# Designing a minibinder for tRNA-specific adenosine deaminase

The target is tRNA-specific adenosine deaminase from Pseudomonadota, an enzyme that converts adenosine to inosine in tRNA. The site is a mostly helical surface, mixing nonpolar and charged side chains, with neighbouring strand and loop residues.

Target sequence: MSDINRQDEFFMRRAIELASLAEAEGEVPVGAVAVLNGRVIGEGWNRSIGQHDATAHAEIMALRQAGKVCSNYRLLDVVLYVTLEPCPMCAAAMVHSRIGRVVFGAPDPKTGAAGSVMNLLSYAGVNHHVAFQGGVLDTECRQQLQAFFKRRRAEKKALKQQADQRTVTQGSHKKDP

Starting binder: GPITPAEQRRKEARIEELEARIAVLEAREKRLMAAYRESGFEEGPYEEQQANRKAIIRAKIEVINLRKEIRRRLAQ

Co-folded model of the target and the binder:
Amino acid sequence: MSDINRQDEFFMRRAIELASLAEAEGEVPVGAVAVLNGRVIGEGWNRSIGQHDATAHAEIMALRQAGKVCSNYRLLDVVLYVTLEPCPMCAAAMVHSRIGRVVFGAPDPKTGAAGSVMNLLSYAGVNHHVAFQGGVLDTECRQQLQAFFKRRRAEKKALKQQADQRTVTQGSHKKDP
Amino acid sequence: GPITPAEQRRKEARIEELEARIAVLEAREKRLMAAYRESGFEEGPYEEQQANRKAIIRAKIEVINLRKEIRRRLAQ
């Protein structure tokens, strides 16, 4: 296995681990790591619900940290690792940040902007091209998302059953005058 | 049921212990990451780095869960 493949898998595993923090907080498990010259300069995980911020995607959080570390919004030669194909918002942010390369795990057939639904990283007219590669630890990234949604469906079913029981119990409870 | 003050103090003490452990593990991670990078990302240093990283993540998740439990029971 080449050195770049080993590095890409190493940093993708780190992104997978960060995604577990999102999951623990009740967020969709997406994690991201920004790397410059083999050093982690930014980490992020999905926090949109907890922060009440539609832009709080893993990629955005990692890019913000990297910008602070570099004291620059231009993040030349940075490689961004993310467990899920970036959406259009995050793809555009990568272009604005001038990163060199994005590596993603699982494709996103619904909103993916690095080849699935569209490609905002290398279309004609863009003033900076971000190299991209998908499929790194795809199975692990995909399984993490699938397990989360399976568990969330089970949790929603259990809460509905509890609410139905409370409604029946509360409806049959009378105050004792 | 509602959390007692003693239960809350025990959980907060555990959080402090875990946060101190995380700080130690994160300092170790920086040293291990430097060694791993210098080795050209060889398998040996990778295993030690991975194990240390898993310990960090497990501890962070425990902190998250303890904080959620305190909040849930304080709201009762």
């Amino acid at each position: 296995m080449s050195d770049i493949n080993r590095q890409d898998e190493f940093f993708m595993r780190r992104a997978i681990e960060l995604a577990s923090l999102a999951e623990a907080e009740g967020e969709v498990p997406v994690g991201a790591v920004a790397v410059l010259n083999g050093r982690v300069i930014g980490e992020g995980w999905n926090r949109s619900i907890g922060q009440h911020d539609a832009t709080a995607h893993a990629e955005i959080m990692a890019l913000r940290q990297a910008g602070k570390v570099c004291s620059n919004y231009r993040l030349l030669d940075v490689v961004l690792y993310v467990t899920l194909e970036p959406c259009p918002m995050c793809a555009a942010a990568m272009v604005h940040s001038r990163i060199g390369r994005v590596v993603f795990g699982a494709p996103d057939p619904k909103t993916g902007a690095a080849g699935s639904v569209m490609n905002l990283l290398s279309y004609a007219g863009v003033n900076h091209h971000v190299a991209f590669q998908g499929g790194v630890l795809d199975t692990e990234c995909r399984q993490q998302l699938q397990a989360f949604f399976k568990r969330r469906r089970a949790e929603k079913k259990a809460l509905k059953q509890q609410a139905d029981q409370r409604t029946v119990t509360q409806g049959s409870h009378k105050k004792d005058p | 049921g509602p959390i007692t003050p003693a239960e809350q103090r025990r959980k907060e003490a555990r959080i402090e212990e875990l946060e101190a452990r995380i700080a130690v593990l994160e300092a170790r991670e920086k040293r291990l990451m430097a060694a791993y990078r210098e080795s050209g990302f060889e398998e040996g240093p990778y295993e030690e780095q991975q194990a240390n990283r898993k310990a960090i993540i497990r501890a962070k998740i425990e902190v998250i869960n303890l904080r959620k439990e305190i909040r849930r029971r304080l709201a009762q």

All structures and binding changes here are computed predictions, not measurements. Each step makes one mutation in the baseline, the best design so far.

## 1. p.Arg37Val

Q: Binder Arg37, in helix 1, rests against target Gly38 and the similarly charged Arg39. What does valine do here?

A: The variant is a poorer predicted binder. Val37 makes no lasting contact, and the binder sits differently. Valine may be too short to reach.

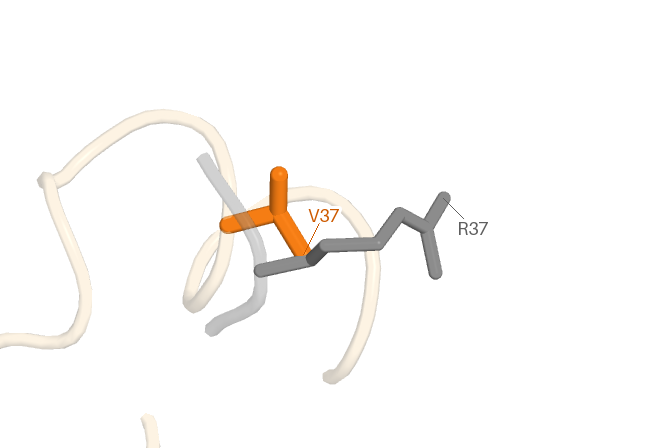
p.Arg37Val, with the old binder overlaid on the new pose (old side chain gray, new orange); target residues, blue elsewhere, are too distant to draw. Throughout, dashed lines are the polar contacts of just the one model drawn; the text counts only contacts that most of the models share.

## 2. p.Glu29Tyr

Q: Binder Glu29, in helix 1, forms a salt bridge with target Arg14. How does tyrosine compare?

A: This is a far poorer predicted binder, with no reliable placement on the target. A bulky, neutral ring probably fits badly here.

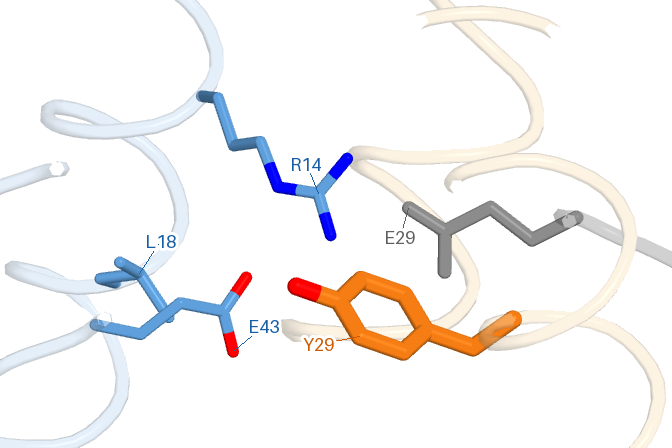
p.Glu29Tyr overlaid on the earlier pose, with target Arg14, Leu18 and Glu43.

## 3. p.Arg53Glu

Q: Binder Arg53, in helix 2, lies against the target's positive Arg14 and forms salt bridges with its Glu17 and Glu43. What if the charge is reversed?

A: The result is a far poorer predicted binder that cannot be placed confidently. Repulsion from those target glutamates may contribute.

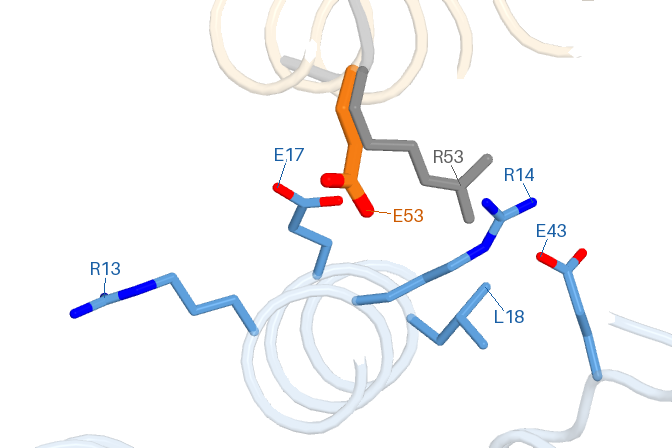
p.Arg53Glu overlaid on the earlier pose, with target Arg14, Glu17 and Glu43.

## 4. p.Arg53Met

Q: What if flexible, neutral methionine replaces binder Arg53 beside target Arg14, Glu17 and Glu43?

A: It too is a far poorer predicted binder, with no dependable pose. Methionine presumably gives up the salt bridges without compensating packing.

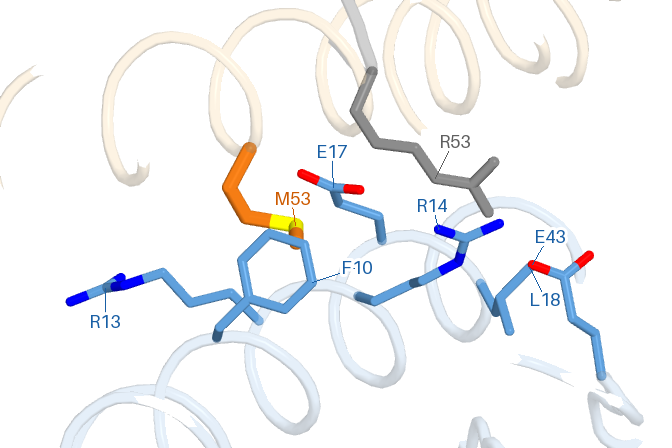
p.Arg53Met overlaid on the earlier pose, with target Arg14, Glu17 and Glu43.

## 5. p.Arg53Phe

Q: How does phenylalanine fare in place of binder Arg53, among the same charged target residues?

A: The variant is a better predicted binder and becomes the baseline. Phe53 lies against target Arg14, Glu17 and Leu18, whose carbon atoms may suit a nonpolar group more rigid than methionine.

The pose shifts too. Binder Tyr36 gains contact with target Arg14 and a hydrogen bond to Glu43, while binder Glu29 loses its salt bridge and Met33 leaves target Phe10 and Phe11.

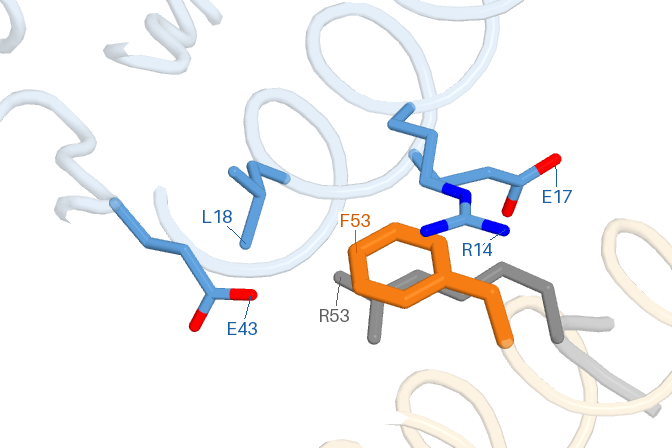
p.Arg53Phe with target Arg14, Glu17, Leu18 and Glu43.

## 6. p.Glu29Asp

Q: Binder Glu29 now lacks a stable target partner. What does shortening it to aspartate do?

A: This is a better predicted binder and is carried forward. Asp29 restores the salt bridge to target Arg14, and the pose moves again: binder Met33 returns to target Phe10 and Phe11, and binder Tyr36 trades its recent contacts for Phe10. The shorter acid may let charge pairing and packing coexist.

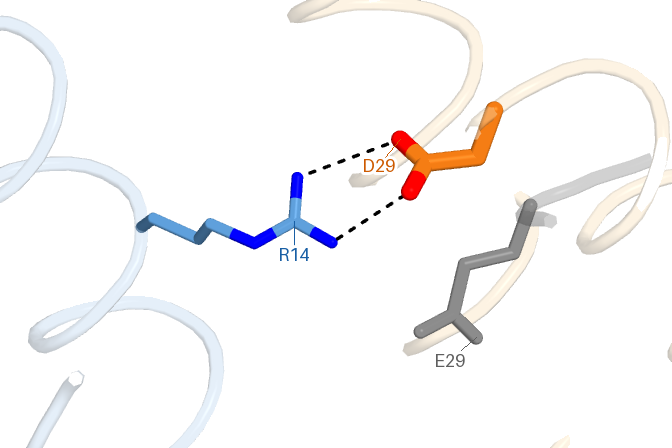
p.Glu29Asp with target Arg14, the old binder overlaid on the new pose.

## 7. p.Tyr46Val

Q: Binder Tyr46, in helix 2, touches target Phe10 and hydrogen-bonds to Arg13. What happens with valine?

A: The design is a better predicted binder, and the mutation stays. Val46 keeps the Phe10 contact without the hydrogen bond. A compact group may fit more easily, though the contacts alone do not explain the gain.

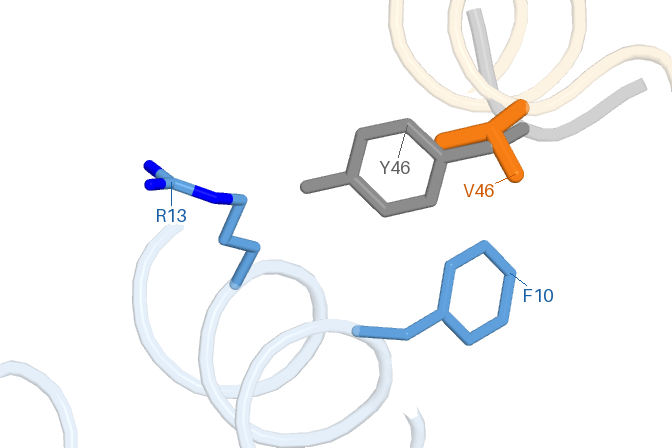
p.Tyr46Val with target Phe10 and Arg13.

## 8. p.Arg37Asn

Q: Binder Arg37 still meets target Gly38 and Arg39. How does asparagine compare?

A: It is a far poorer predicted binder. Asn37 has no consistent partner, binder Asp29 loses its salt bridge, and binder Met33 leaves target Phe10 and Phe11. A short polar group seems unable to support this edge of the interface.

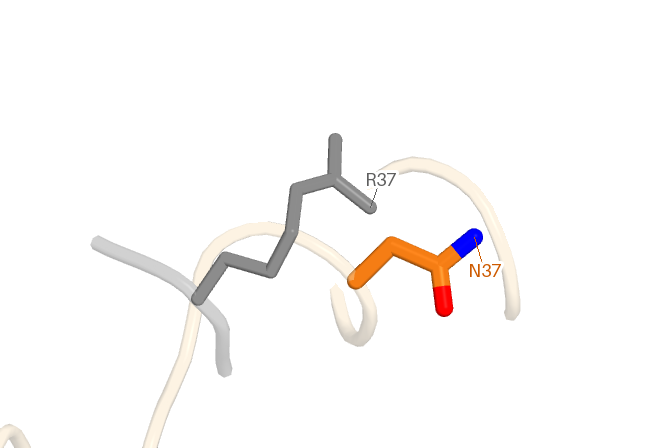
p.Arg37Asn, the old binder overlaid on the new pose, with no target residue near enough to draw.

## 9. p.Tyr36Val

Q: Binder Tyr36, in helix 1, leans on target Phe10. What follows from substituting valine?

A: The result is a better predicted binder and the new baseline. Val36 still touches Phe10. In the binder's loop, Phe41 moves from target Gly38 onto Phe10 and Phe11, and Glu42 leaves the like-charged target Asp3. Less bulk probably lets the loop settle.

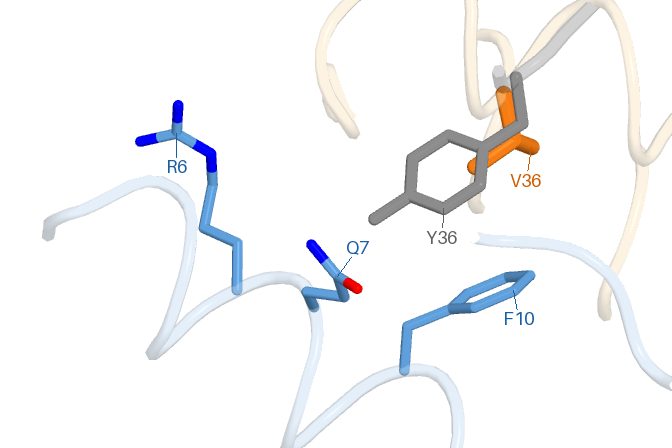
p.Tyr36Val with target Arg6, Gln7 and Phe10.

## 10. p.Lys54Tyr

Q: Binder Lys54, in helix 2, contacts target Glu17. What does tyrosine change?

A: Predicted binding is about the same, so the baseline stands. Tyr54 only grazes Glu17, suggesting that this contact contributes little.

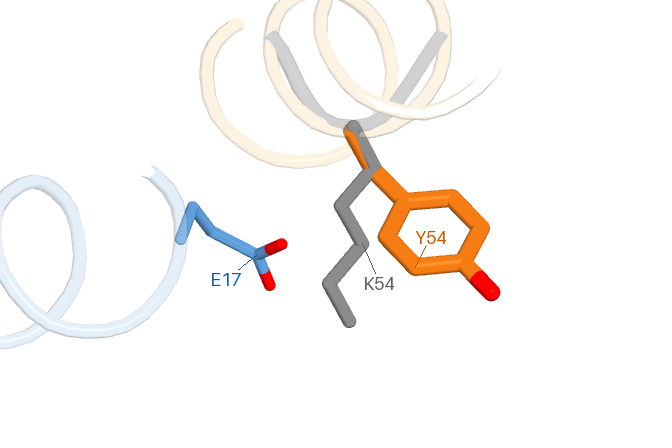
p.Lys54Tyr with target Glu17.

## 11. p.Gln50Tyr

Q: Binder Gln50, in helix 2, sits against target Phe10. How does tyrosine fare?

A: It is a comparable predicted binder and is not kept. Tyr50 instead meets target Arg13 and Glu17, hydrogen-bonding to the latter. The new contacts may simply offset the lost one.

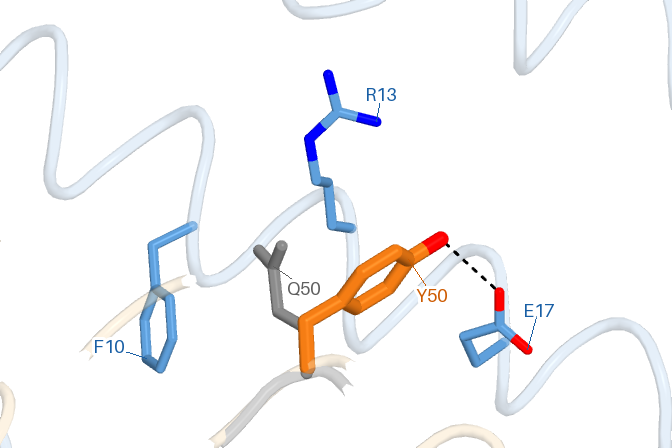
p.Gln50Tyr with target Phe10, Arg13 and Glu17.

## 12. p.Arg37Leu

Q: What if leucine replaces binder Arg37 against target Gly38 and Arg39?

A: Predicted binding hardly changes, and Arg37 stays. Leu37 preserves the contacts that valine and asparagine lose, so nonpolar reach appears to matter more than charge.

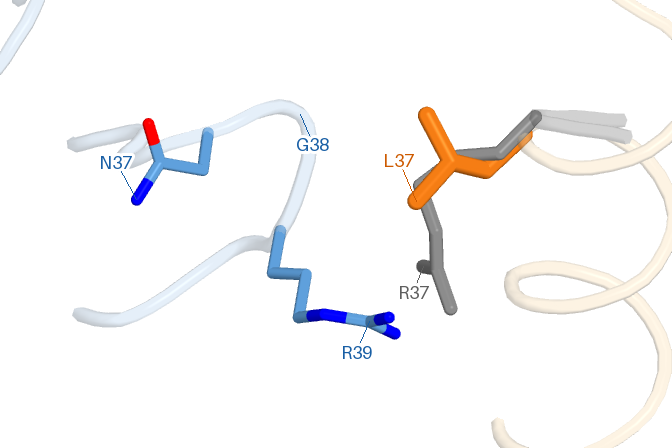
p.Arg37Leu with target Asn37, Gly38 and Arg39.

## 13. p.Lys68Arg

Q: Binder Lys68, in helix 2, hydrogen-bonds to the backbone of target Ala24. What does arginine do?

A: The variant is a similar predicted binder, leaving the baseline unchanged. Arg68 touches target Glu25 and bonds to its backbone instead, apparently an even exchange.

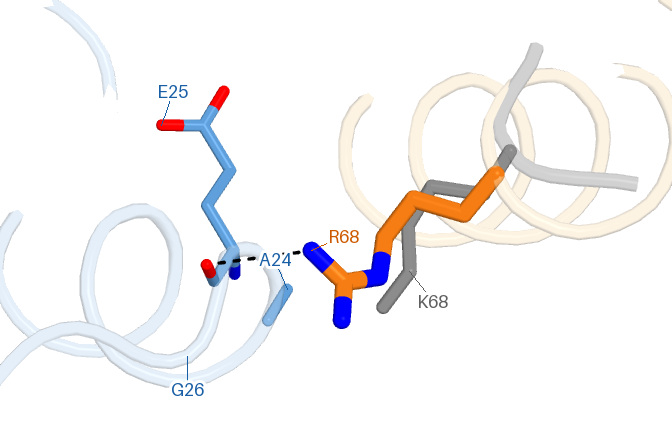
p.Lys68Arg with target Ala24, Glu25 and Gly26.

## 14. p.Val36Phe

Q: Binder Val36 touches target Phe10. How does phenylalanine compare?

A: This is a poorer predicted binder. Phe36 keeps that contact, but binder Phe41 slips from target Phe10 to Gly38, and binder Glu42 again approaches target Asp3. As with tyrosine, a ring here seems to displace the loop.

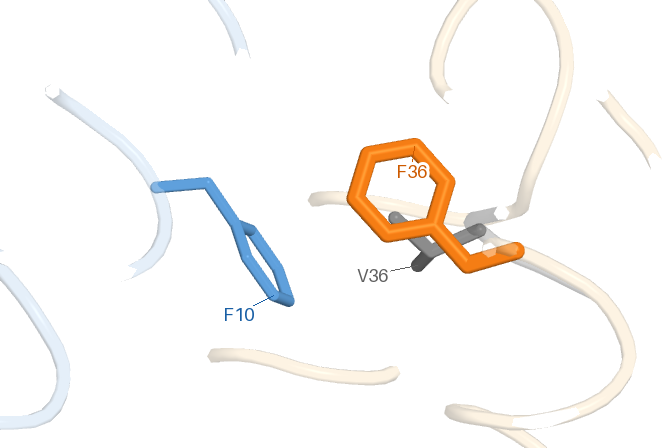
p.Val36Phe with target Phe10.

## 15. p.Lys60Met

Q: Binder Lys60, in helix 2, lies along target Leu21. What happens with uncharged methionine?

A: The design is a far poorer predicted binder, and its placement is uncertain. The Leu21 contact does not explain this, since methionine could plausibly pack there too.

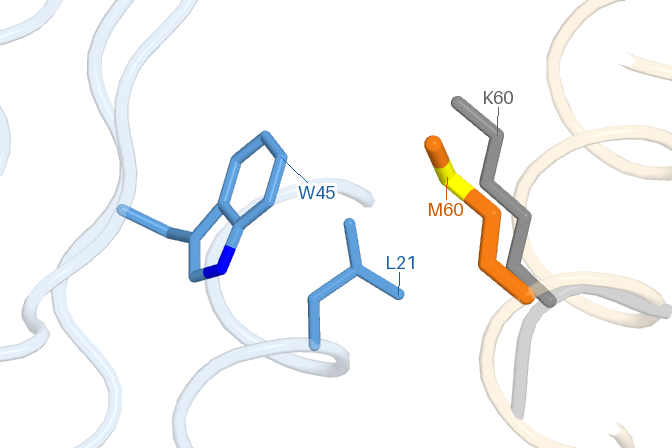
p.Lys60Met with target Leu21 and Trp45.

## 16. p.Phe53Val

Q: Binder Phe53 spans target Arg14, Glu17 and Leu18. What does the smaller valine do?

A: Predicted binding stays about level, and Phe53 is retained. Val53 touches only Glu17. The ring therefore seems dispensable in this baseline, perhaps because the mutations adopted since step 5 help hold the pose.

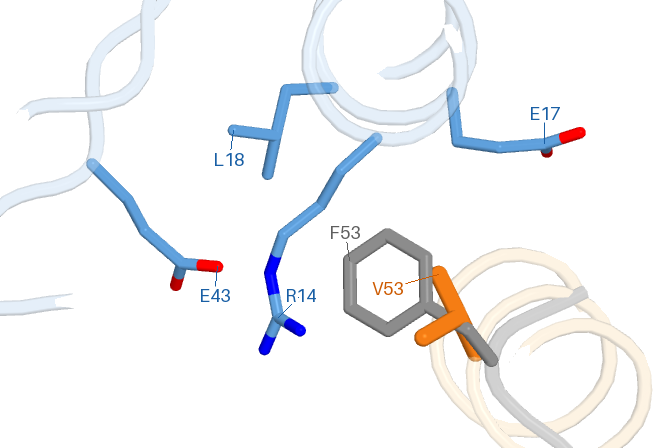
p.Phe53Val with target Arg14, Glu17, Leu18 and Glu43.

## 17. p.Lys54Gly

Q: Binder Lys54 rests on target Glu17. What if glycine removes the side chain?

A: The result is a roughly equal predicted binder and is not adopted. Gly54 scarcely reaches Glu17, again suggesting a minor role for this position.

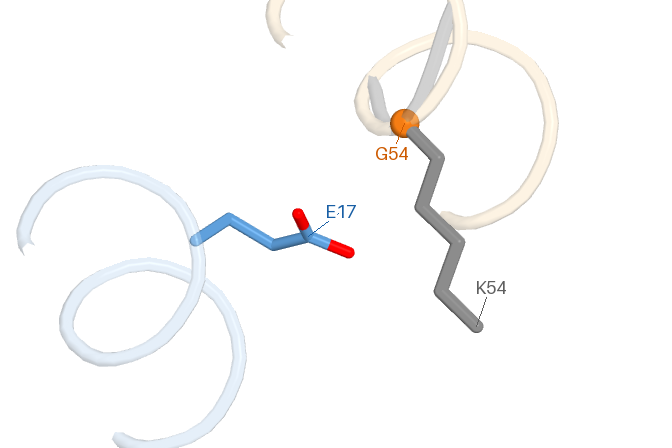
p.Lys54Gly with target Glu17.

## 18. p.Gln49Arg

Q: Binder Gln49, in helix 2, contacts target Phe10. How does arginine fare?

A: It is a poorer predicted binder. Arg49 still meets Phe10 but also presses against target Arg14, so repulsion between positive charges is the likely cost.

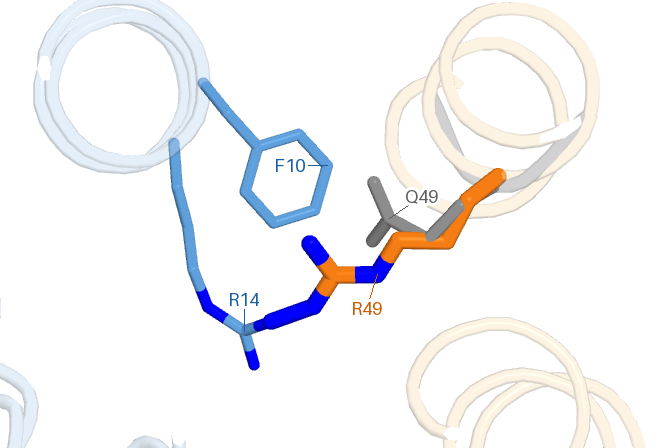
p.Gln49Arg with target Phe10 and Arg14.

## What this target wants from a binder

The best design is the baseline from step 9, combining p.Glu29Asp, p.Tyr36Val, p.Tyr46Val and p.Arg53Phe. It is a far better predicted binder than the start, with a confidently modelled interface.

Final binder: GPITPAEQRRKEARIEELEARIAVLEARDKRLMAAVRESGFEEGPVEEQQANFKAIIRAKIEVINLRKEIRRRLAQ

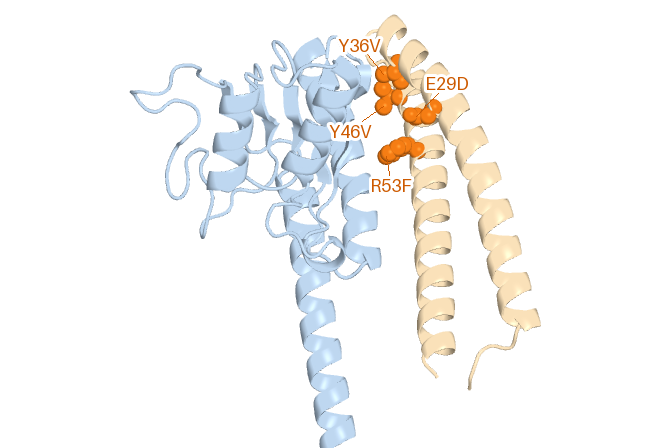
The final complex, with the target pale blue, the binder pale orange and side chains that differ from the start as orange spheres.

The predictions favor surrounding target Phe10 with binder Met33, Val36, Phe41, Val46, Gln49 and Gln50, with compact valine preferred to tyrosine at 36 and 46. They also favor a short acid at binder position 29 to pair with target Arg14, and arginine or leucine at 37 to reach target Gly38 and Arg39. Phenylalanine suits binder position 53, although valine does about as well in the final design.

Farther along helix 2, binder Ile57, Lys60, Ile61 and Ile64 cover the target helix from Glu17 to Glu25, and lysine or arginine at 68 hydrogen-bonds to the target backbone. Binder positions 50 and 54 tolerate the substitutions tried.

On the binder, the predictions argue against aromatic rings at 36, tyrosine at 29, valine or asparagine at 37, arginine at 49, methionine at 60 and, at least in the starting design, glutamate or methionine at 53.